Student: The target is a helix-turn-helix protein from Mycobacteriaceae: MSMTPQTDQLGEVYMYVRDHKKIVRLMICQEVSQREVSTAAGWKSHSYLGRILRGEVRTLDTDPALRIAHFLKVPVDDLFATKVDKKVVQKGRENRTRGVA

The starting binder is an antibody Fv: VH: QVQLVQSGAEVKKPGSSVKVSCKASGGRSKSGSYGWVRQAPGQGLEWVGSVSSSSGTANYARKFQGRVTITADKSSNIAYMELTSLRFEDTAVYYCAREYELELSADPSRPSKAFAVWGQGTTVTVSS VL: QSALTQPPSASGSPGQSVTISCTGTYNDDDGDVSISWYQQHAGKVPKLMIFEDNLRLSGVPDRFSGSKSGNTASLTVSGLQAEDEADYYCSSYINSLRITVFGGGTKLTVL

Co-folded model of the target and the binder:
Amino acid sequence: MSMTPQTDQLGEVYMYVRDHKKIVRLMICQEVSQREVSTAAGWKSHSYLGRILRGEVRTLDTDPALRIAHFLKVPVDDLFATKVDKKVVQKGRENRTRGVA
Amino acid sequence: QVQLVQSGAEVKKPGSSVKVSCKASGGRSKSGSYGWVRQAPGQGLEWVGSVSSSSGTANYARKFQGRVTITADKSSNIAYMELTSLRFEDTAVYYCAREYELELSADPSRPSKAFAVWGQGTTVTVSS
Amino acid sequence: QSALTQPPSASGSPGQSVTISCTGTYNDDDGDVSISWYQQHAGKVPKLMIFEDNLRLSGVPDRFSGSKSGNTASLTVSGLQAEDEADYYCSSYINSLRITVFGGGTKLTVL
């Protein structure tokens, strides 16, 4: 019996910020605070969101991204693109700051 | 969407006081900061002061220090500006506005602030 | 000393571009402060147009653009239209003093 070669396995799913300025506009338009959006994302601090809003961080975990989009009342695809890690130890690079603040 | 509705026009004598109210309604958040900006006839915008409804901390323009008190009642969503020892030069439209704050600079201790939502204005006329 | 200086007036014909400057004379320890822009039509309340030097708010036409270089911010209105006739104010929050300042305003006339 020939074993099927191990195919490249998909890594973890994460979200990529399309345009951080759109998030800022929604927050101003709806008058929601940086702290309120961070809390909705499940974060204890609002500093990670701050880095996203400045464009310094472009990635986050799927659960925070879904929660932010829900809180801001827009489809998740308006704000975030779904991405899949390549099969590397990407999690050792938690410097992508994927919503664990 | 937050709406700000201010109290009605006032006619006052020199030396008296005025207290203008600003009620926030609608919108998603009841907490926030309020600013007061005035505009004398034919003149530009002039910041009077601001207050955080969450902390109660207020800051005032130097020229009004000692004559103005700005407060906010978080439970009622009403902000107030009281200006005392009125002078003819205090004749103006007084706007309340919601101050929006974000930490968009690289230095998070230096937030950016602006007035995103404005009330309709309250005309205060000081005449003898 | 925190002050924002604007020209008192500016003008242009329909379809042209006009730039309104806002020069800070504050040399506080805040360093580079951000500028917001407000539009006020005659008899109306001010409206926030630009936040953080160059971020247009929702509903603001993309012919309005903000920029900043050194202590001078600029609001540029391209493709000028009659409805752009208004007073324009720059504003900044000075963190070290915990105050907000407004420029003197610029009356934009569409010829």
């Amino acid at each position: 019996m020939s074993m099927t070669p191990q195919t490249d396995q998909l890594g973890e799913v994460y979200m990529y910020v399309r345009d951080h300025k759109k998030i800022v506009r929604l927050m101003i338009c709806q008058e929601v605070s940086q702290r309120e959006v961070s809390t909705a994302a499940g974060w204890k601090s609002h500093s990670y969101l701050g880095r996203i809003l400045r464009g310094e961080v472009r990635t986050l975990d799927t659960d925070p991204a879904l929660r932010i989009a829900h809180f801001l009342k827009v489809p998740v695809d308006d704000l975030f693109a779904t991405k899949v890690d390549k099969k590397v130890v990407q999690k050792g690079r938690e410097n992508r700051t994927r919503g664990v603040a | 969407q937050v709406q700000l509705v201010q109290s009605g026009a006032e006619v006052k004598k020199p030396g008296s006081s005025v207290k203008v109210s600003c009620k926030a309604s609608g919108g998603r958040s009841k907490s926030g900061s309020y600013g007061w900006v005035r505009q004398a006839p034919g003149q530009g915008l002039e910041w009077v002061g601001s207050v955080s409804s969450s902390s109660g901390t207020a800051n005032y323009a130097r020229k009004f220090q000692g004559r103005v008190t700005i407060t906010a009642d978080k439970s009622s969503n009403i902000a107030y500006m009281e200006l005392t020892s009125l002078r003819f030069e205090d004749t103006a439209v007084y706007y309340c506005a919601r101050e929006y704050e974000l930490e968009l600079s690289a230095d998070p201790s230096r937030p950016s602030k602006a007035f995103a939502v404005w009330g309709q204005g309250t005309t205060v006329t000081v005449s003898s | 000393q925190s002050a924002l200086t604007q020209p008192p007036s500016a003008s242009g014909s329909p379809g042209q571009s006009v730039t309104i400057s806002c020069t800070g004379t504050y040399n506080d320890d805040d360093g580079d402060v951000s500028i917001s822009w407000y539009q006020q039509h005659a008899g109306k309340v001010p409206k926030l147009m630009i936040f953080e030097d160059n971020l247009r708010l929702s509903g603001v036409p993309d012919r309005f653009s903000g920029s900043k270089s050194g202590n001078t911010a600029s609001l540029t209105v391209s493709g000028l239209q009659a409805e752009d006739e208004a007073d324009y104010y720059c504003s900044s929050y000075i963190n070290s003093l915990r105050i907000t300042v407004f420029g003197g305003g610029t009356k934009l006339t569409v010829l």

How does it sit?

Tutor: Every structure here is computed, and every effect on binding comes from an interface score, not an experiment. Binder residues carry HC or LC, for heavy or light chain, numbered sequentially along each; unprefixed residues are the target's.

CDR-H3 and CDR-L2 cover a helix bearing Val24 and Ile28, with CDR-H3 also reaching Glu31, Gln34, Leu53 and Arg54. CDR-H1 meets Gln30 and Phe71.

Student: HC Arg98 forms a salt bridge with Glu31. What does HC Arg98 to Pro do?

Tutor: It is expected to hurt. Proline only grazes Glu31, so the lost charge pairing probably matters.

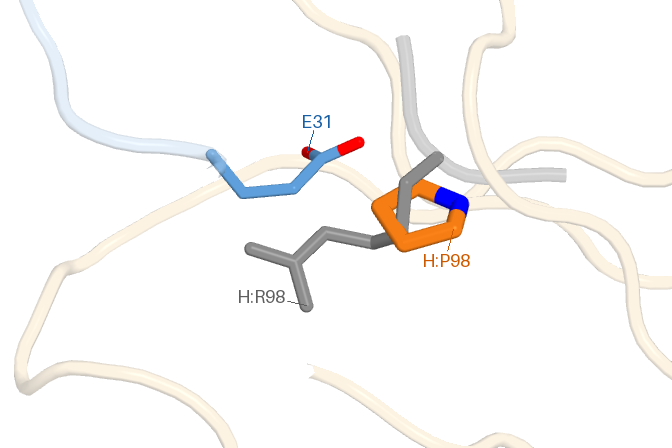
HC Arg98 to Pro beside Glu31, with the old side chain gray, the new orange and target residues blue. In every panel, a dashed line is a polar contact in that particular model; the description keeps to bonds found in a majority of the models.

Student: HC Arg28 hydrogen-bonds to Gln30 and the Phe71 backbone, lying against Val32 and Phe71 near Lys73. What about HC Arg28 to Tyr?

Tutor: Predicted affinity falls sharply, and no reliable pose emerges. A rigid ring may be unable to reproduce arginine's hydrogen bonds.

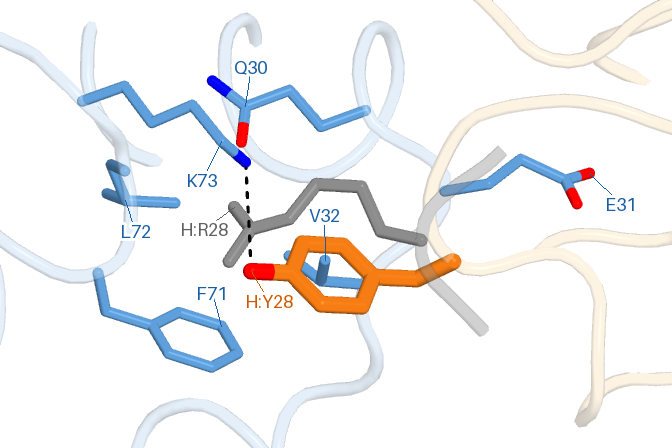
HC Arg28 to Tyr, with Gln30, Val32 and Phe71.

Student: And HC Arg28 to Asn?

Tutor: That is inferior by the score. Asparagine bonds to Glu36 and the Glu31 backbone instead, apparently too short to reach Phe71.

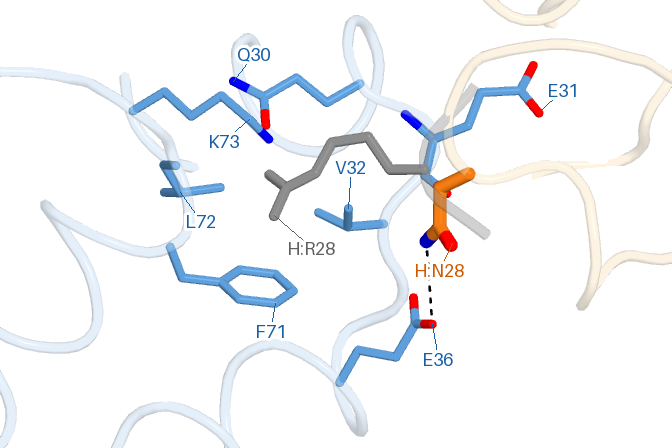
HC Arg28 to Asn, with Glu31, Glu36 and Phe71.

Student: HC Tyr100 contacts Met27, Ile28, Glu31 and Val32, hydrogen-bonding to the Val32 backbone. HC Leu104 touches Val24 and Leu53, and HC Val117 touches Glu31. Suppose we combine HC Tyr100 to Phe, HC Leu104 to Ile and HC Val117 to Tyr?

Tutor: Predicted affinity is about level, so the starting design stays. HC Phe100 loses the Val32 bond, HC Ile104 shifts to Arg54, and HC Tyr117 bonds to the Cys29 backbone. Gains and losses may cancel.

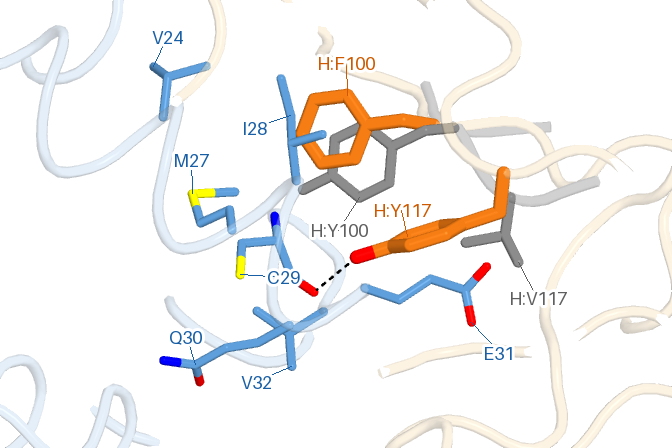
HC Tyr100 to Phe and HC Val117 to Tyr, with Ile28, Cys29 and Val32.

Student: The HC Glu103 backbone bonds to Gln34 and Arg54, while LC Glu52 has no lasting contact. How about HC Glu103 to Ile, HC Leu104 to Ile and LC Glu52 to Tyr?

Tutor: Predicted affinity rises, making this the best design so far and the new base. HC Ile103 keeps the Gln34 bond, HC Ile104 rests on Leu53, and LC Tyr52 finds no steady partner. The contacts don't explain the gain.

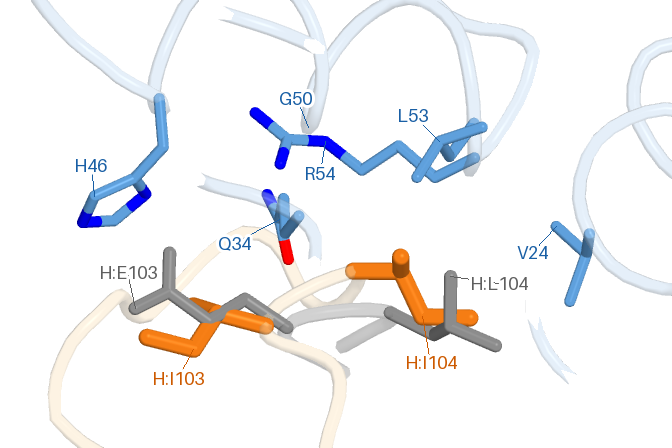
HC Glu103 to Ile and HC Leu104 to Ile, with Gln34, Leu53 and Arg54.

Student: HC Leu102 now touches Val24 and Gln34, and the LC Arg56 backbone bonds to Arg25. What of HC Tyr100 to Trp, HC Leu102 to Tyr and LC Arg56 to Lys?

Tutor: They are expected to hurt badly. The binder cannot be placed confidently; perhaps the larger rings crowd the helix.

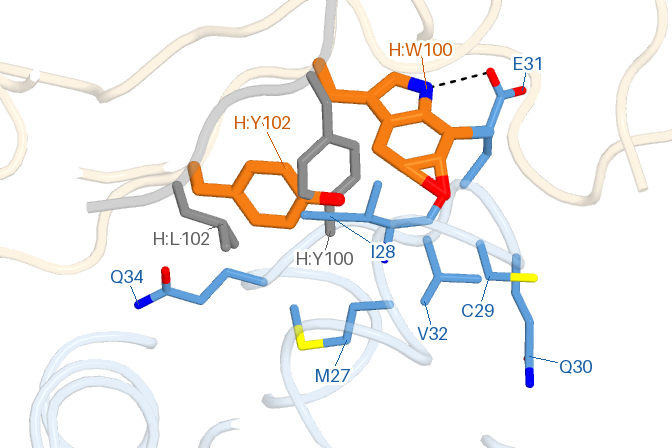
HC Tyr100 to Trp and HC Leu102 to Tyr, with Met27, Ile28 and Gln34.

Student: LC Leu55 lies against Lys21 and Val24, and LC Leu57 against Ile28. What happens with HC Leu102 to Phe, LC Leu55 to Phe and LC Leu57 to Tyr?

Tutor: Predicted affinity falls. HC Phe102 moves to Ile28, LC Phe55 adds His20 and LC Tyr57 adds Cys29, while HC Val2 leaves Glu31. The rings may shift the fit unfavorably despite their added contacts.

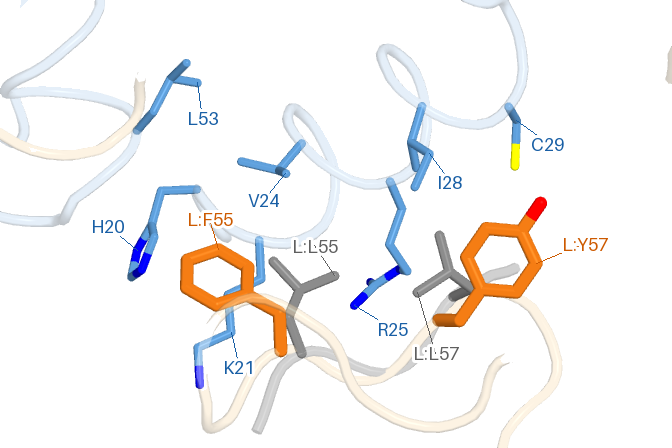
LC Leu55 to Phe and LC Leu57 to Tyr, with His20, Val24 and Ile28.

Student: HC Ala106 just brushes Arg54. What about HC Ala106 to Leu with HC Tyr100 to Trp and HC Leu102 to Phe?

Tutor: By the score, that design is far inferior, and its pose is uncertain. Three enlargements may overfill the space around CDR-H3.

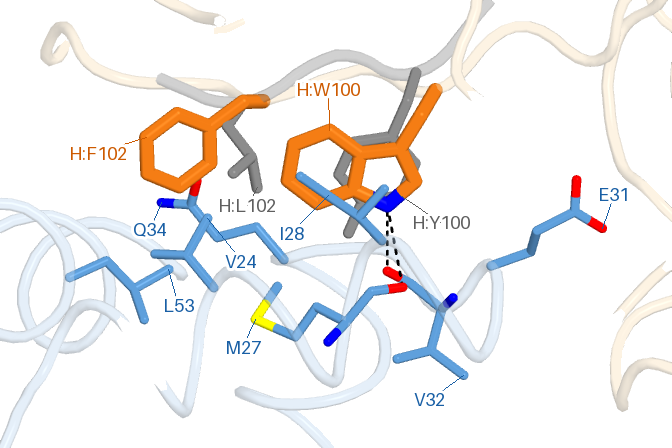
HC Tyr100 to Trp and HC Leu102 to Phe, with Val24, Ile28 and Val32.

Student: And HC Ala106 to Leu, LC Arg56 to Lys and LC Leu57 to Lys, by Arg54, Arg25 and Ile28 respectively?

Tutor: Predicted affinity falls steeply, with no dependable pose. Placing a charge against nonpolar Ile28 could contribute.

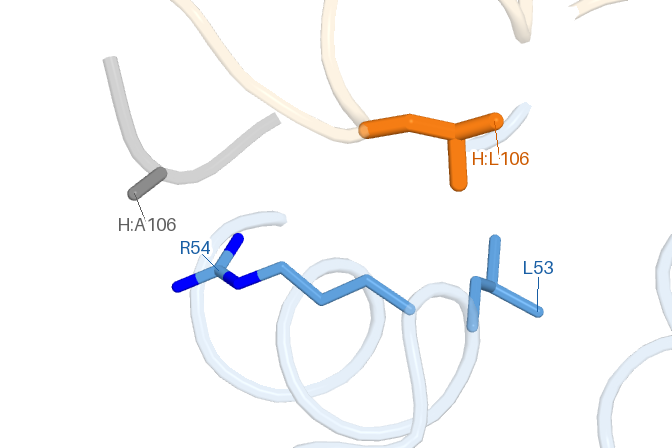
HC Ala106 to Leu, overlaid on the earlier design's pose, with Leu53 and Arg54.

Student: Take HC Tyr100 to Met, HC Ile104 to Tyr and LC Leu57 to Tyr, where the old residues meet Val32, Leu53 and Ile28. What follows?

Tutor: This is expected to hurt greatly. Without a trustworthy pose, losing the HC Tyr100 hydrogen bond is only one possible cause.

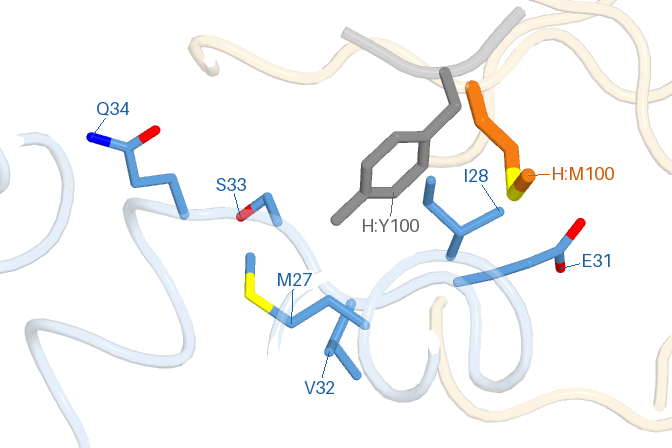
HC Tyr100 to Met, with Met27, Ile28 and Val32.

Student: LC Asn54 scarcely reaches Lys21. How does LC Asn54 to Gln fare with HC Arg98 to Ile and HC Tyr100 to Trp, both beside Glu31?

Tutor: It is greatly inferior by the score and has no clear placement. Isoleucine cannot form the Glu31 salt bridge, which plausibly contributes.

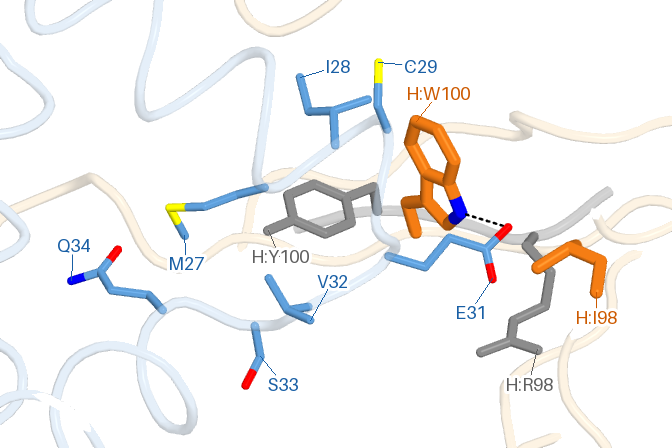
HC Tyr100 to Trp and HC Arg98 to Ile, with Ile28, Glu31 and Val32.

Student: HC Val117 now only skims Glu31. What about HC Val117 to Pro?

Tutor: Predicted affinity falls. Proline skims Glu31 too, so contacts offer no explanation; its constrained backbone might disturb the loop's base.

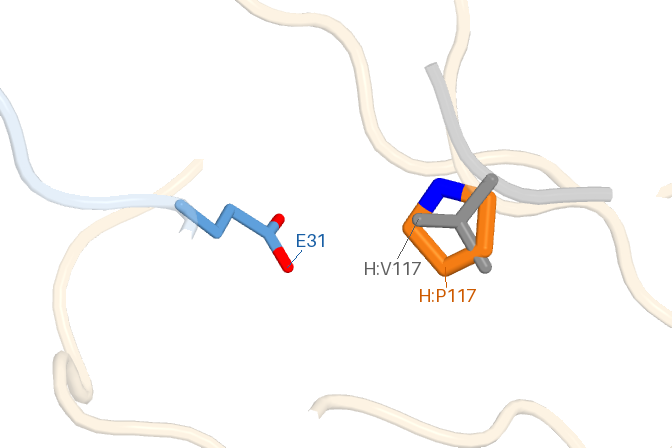
HC Val117 to Pro, with Glu31.

Student: The HC Ser105 backbone bonds to Arg54, and framework residue LC Phe51 covers Ile28. What of HC Tyr100 to Lys, HC Ser105 to Gly and LC Phe51 to Arg?

Tutor: Together they are expected to hurt severely. No pose is convincing, possibly because two charges replace the rings around Ile28.

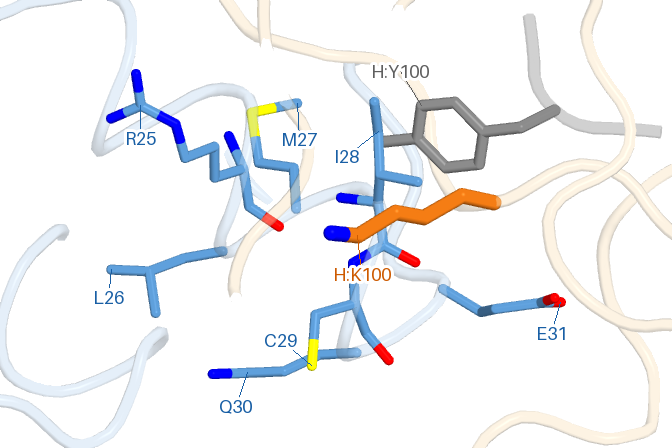
HC Tyr100 to Lys, overlaid on the earlier design's pose, with Met27, Ile28 and Glu31.

Student: And LC Leu55 to Ile alone, against Lys21 and Val24?

Tutor: It is superior by the score and joins the best design so far. Isoleucine keeps both contacts, and LC Phe51 gains Val24. Branching nearer the backbone may let the helix settle more snugly.

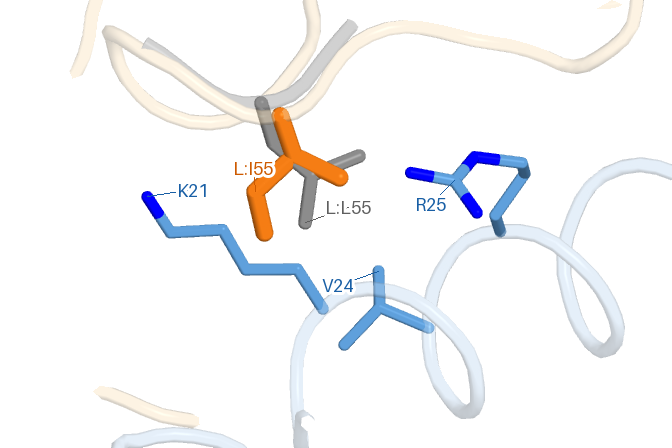
LC Leu55 to Ile, with Lys21, Val24 and Arg25.

Student: HC Tyr100 still has its original contacts. What does HC Tyr100 to His do?

Tutor: Predicted affinity falls a long way. Histidine retains Ile28 and Glu31 but loses Met27 and Val32, including the backbone bond. The smaller, more polar ring probably fills this site poorly.

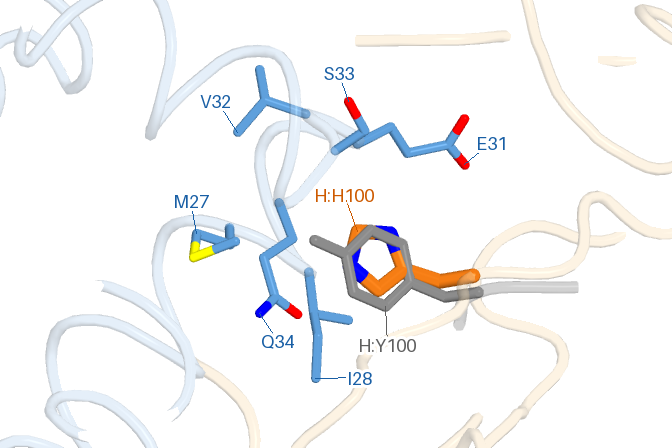
HC Tyr100 to His, with Met27, Ile28, Glu31 and Val32.

Student: HC Gly32 has no stable target contact. How about HC Gly32 to Lys, with HC Val117 to Tyr near Glu31 and LC Arg56 to Gln at Arg25?

Tutor: The combination is expected to help, and it is kept. HC Tyr117 lies against Cys29 and Glu31 and bonds to the Cys29 backbone. LC Gln56 preserves the backbone bond to Arg25, and HC Lys32 has no steady partner. Nearby, the LC Asn54 backbone gains a bond to Lys21, while LC Ser58 leaves Arg25. Tyrosine's reach or less positive charge near Arg25 could be responsible, but neither is isolated.

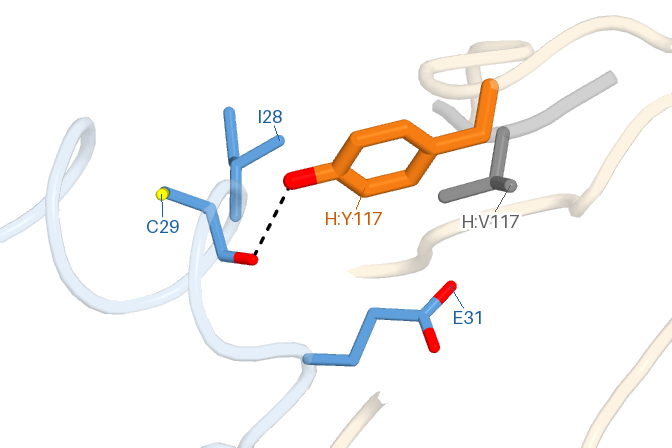
HC Val117 to Tyr, with Ile28, Cys29 and Glu31.

Student: Which design is best overall?

Tutor: That one, with a confidently modelled interface and predicted affinity far above the start. It carries HC Gly32 to Lys, HC Glu103 to Ile, HC Leu104 to Ile, HC Val117 to Tyr, LC Glu52 to Tyr, LC Leu55 to Ile and LC Arg56 to Gln.

Its sequence is: VH: QVQLVQSGAEVKKPGSSVKVSCKASGGRSKSKSYGWVRQAPGQGLEWVGSVSSSSGTANYARKFQGRVTITADKSSNIAYMELTSLRFEDTAVYYCAREYELIISADPSRPSKAFAYWGQGTTVTVSS VL: QSALTQPPSASGSPGQSVTISCTGTYNDDDGDVSISWYQQHAGKVPKLMIFYDNIQLSGVPDRFSGSKSGNTASLTVSGLQAEDEADYYCSSYINSLRITVFGGGTKLTVL

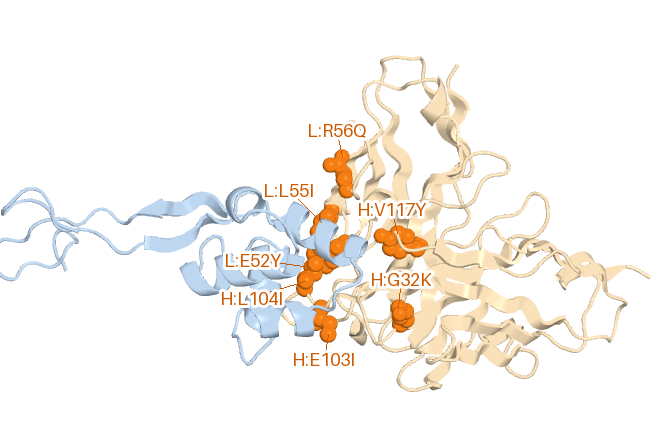
The final complex, target pale blue and binder pale orange, with side chains that differ from the start as orange spheres.

Student: So what does this target want?

Tutor: The predictions favor HC Arg28 reaching Gln30 and Phe71, HC Arg98 pairing with Glu31, and HC Tyr100 spanning Met27, Ile28 and the Val32 backbone. Around Val24, Ile28 and Leu53, they favor branched nonpolar side chains, namely HC Leu102, HC Ile104, LC Ile55 and LC Leu57, alongside LC Phe51. HC Tyr117 appears to suit Cys29, though it only occurs with other mutations.

They disfavor proline at the base of CDR-H3 and histidine at HC position 100. Judging only from combined mutations, they also argue against tryptophan there, several added rings along the helix, and positive charges beside Ile28.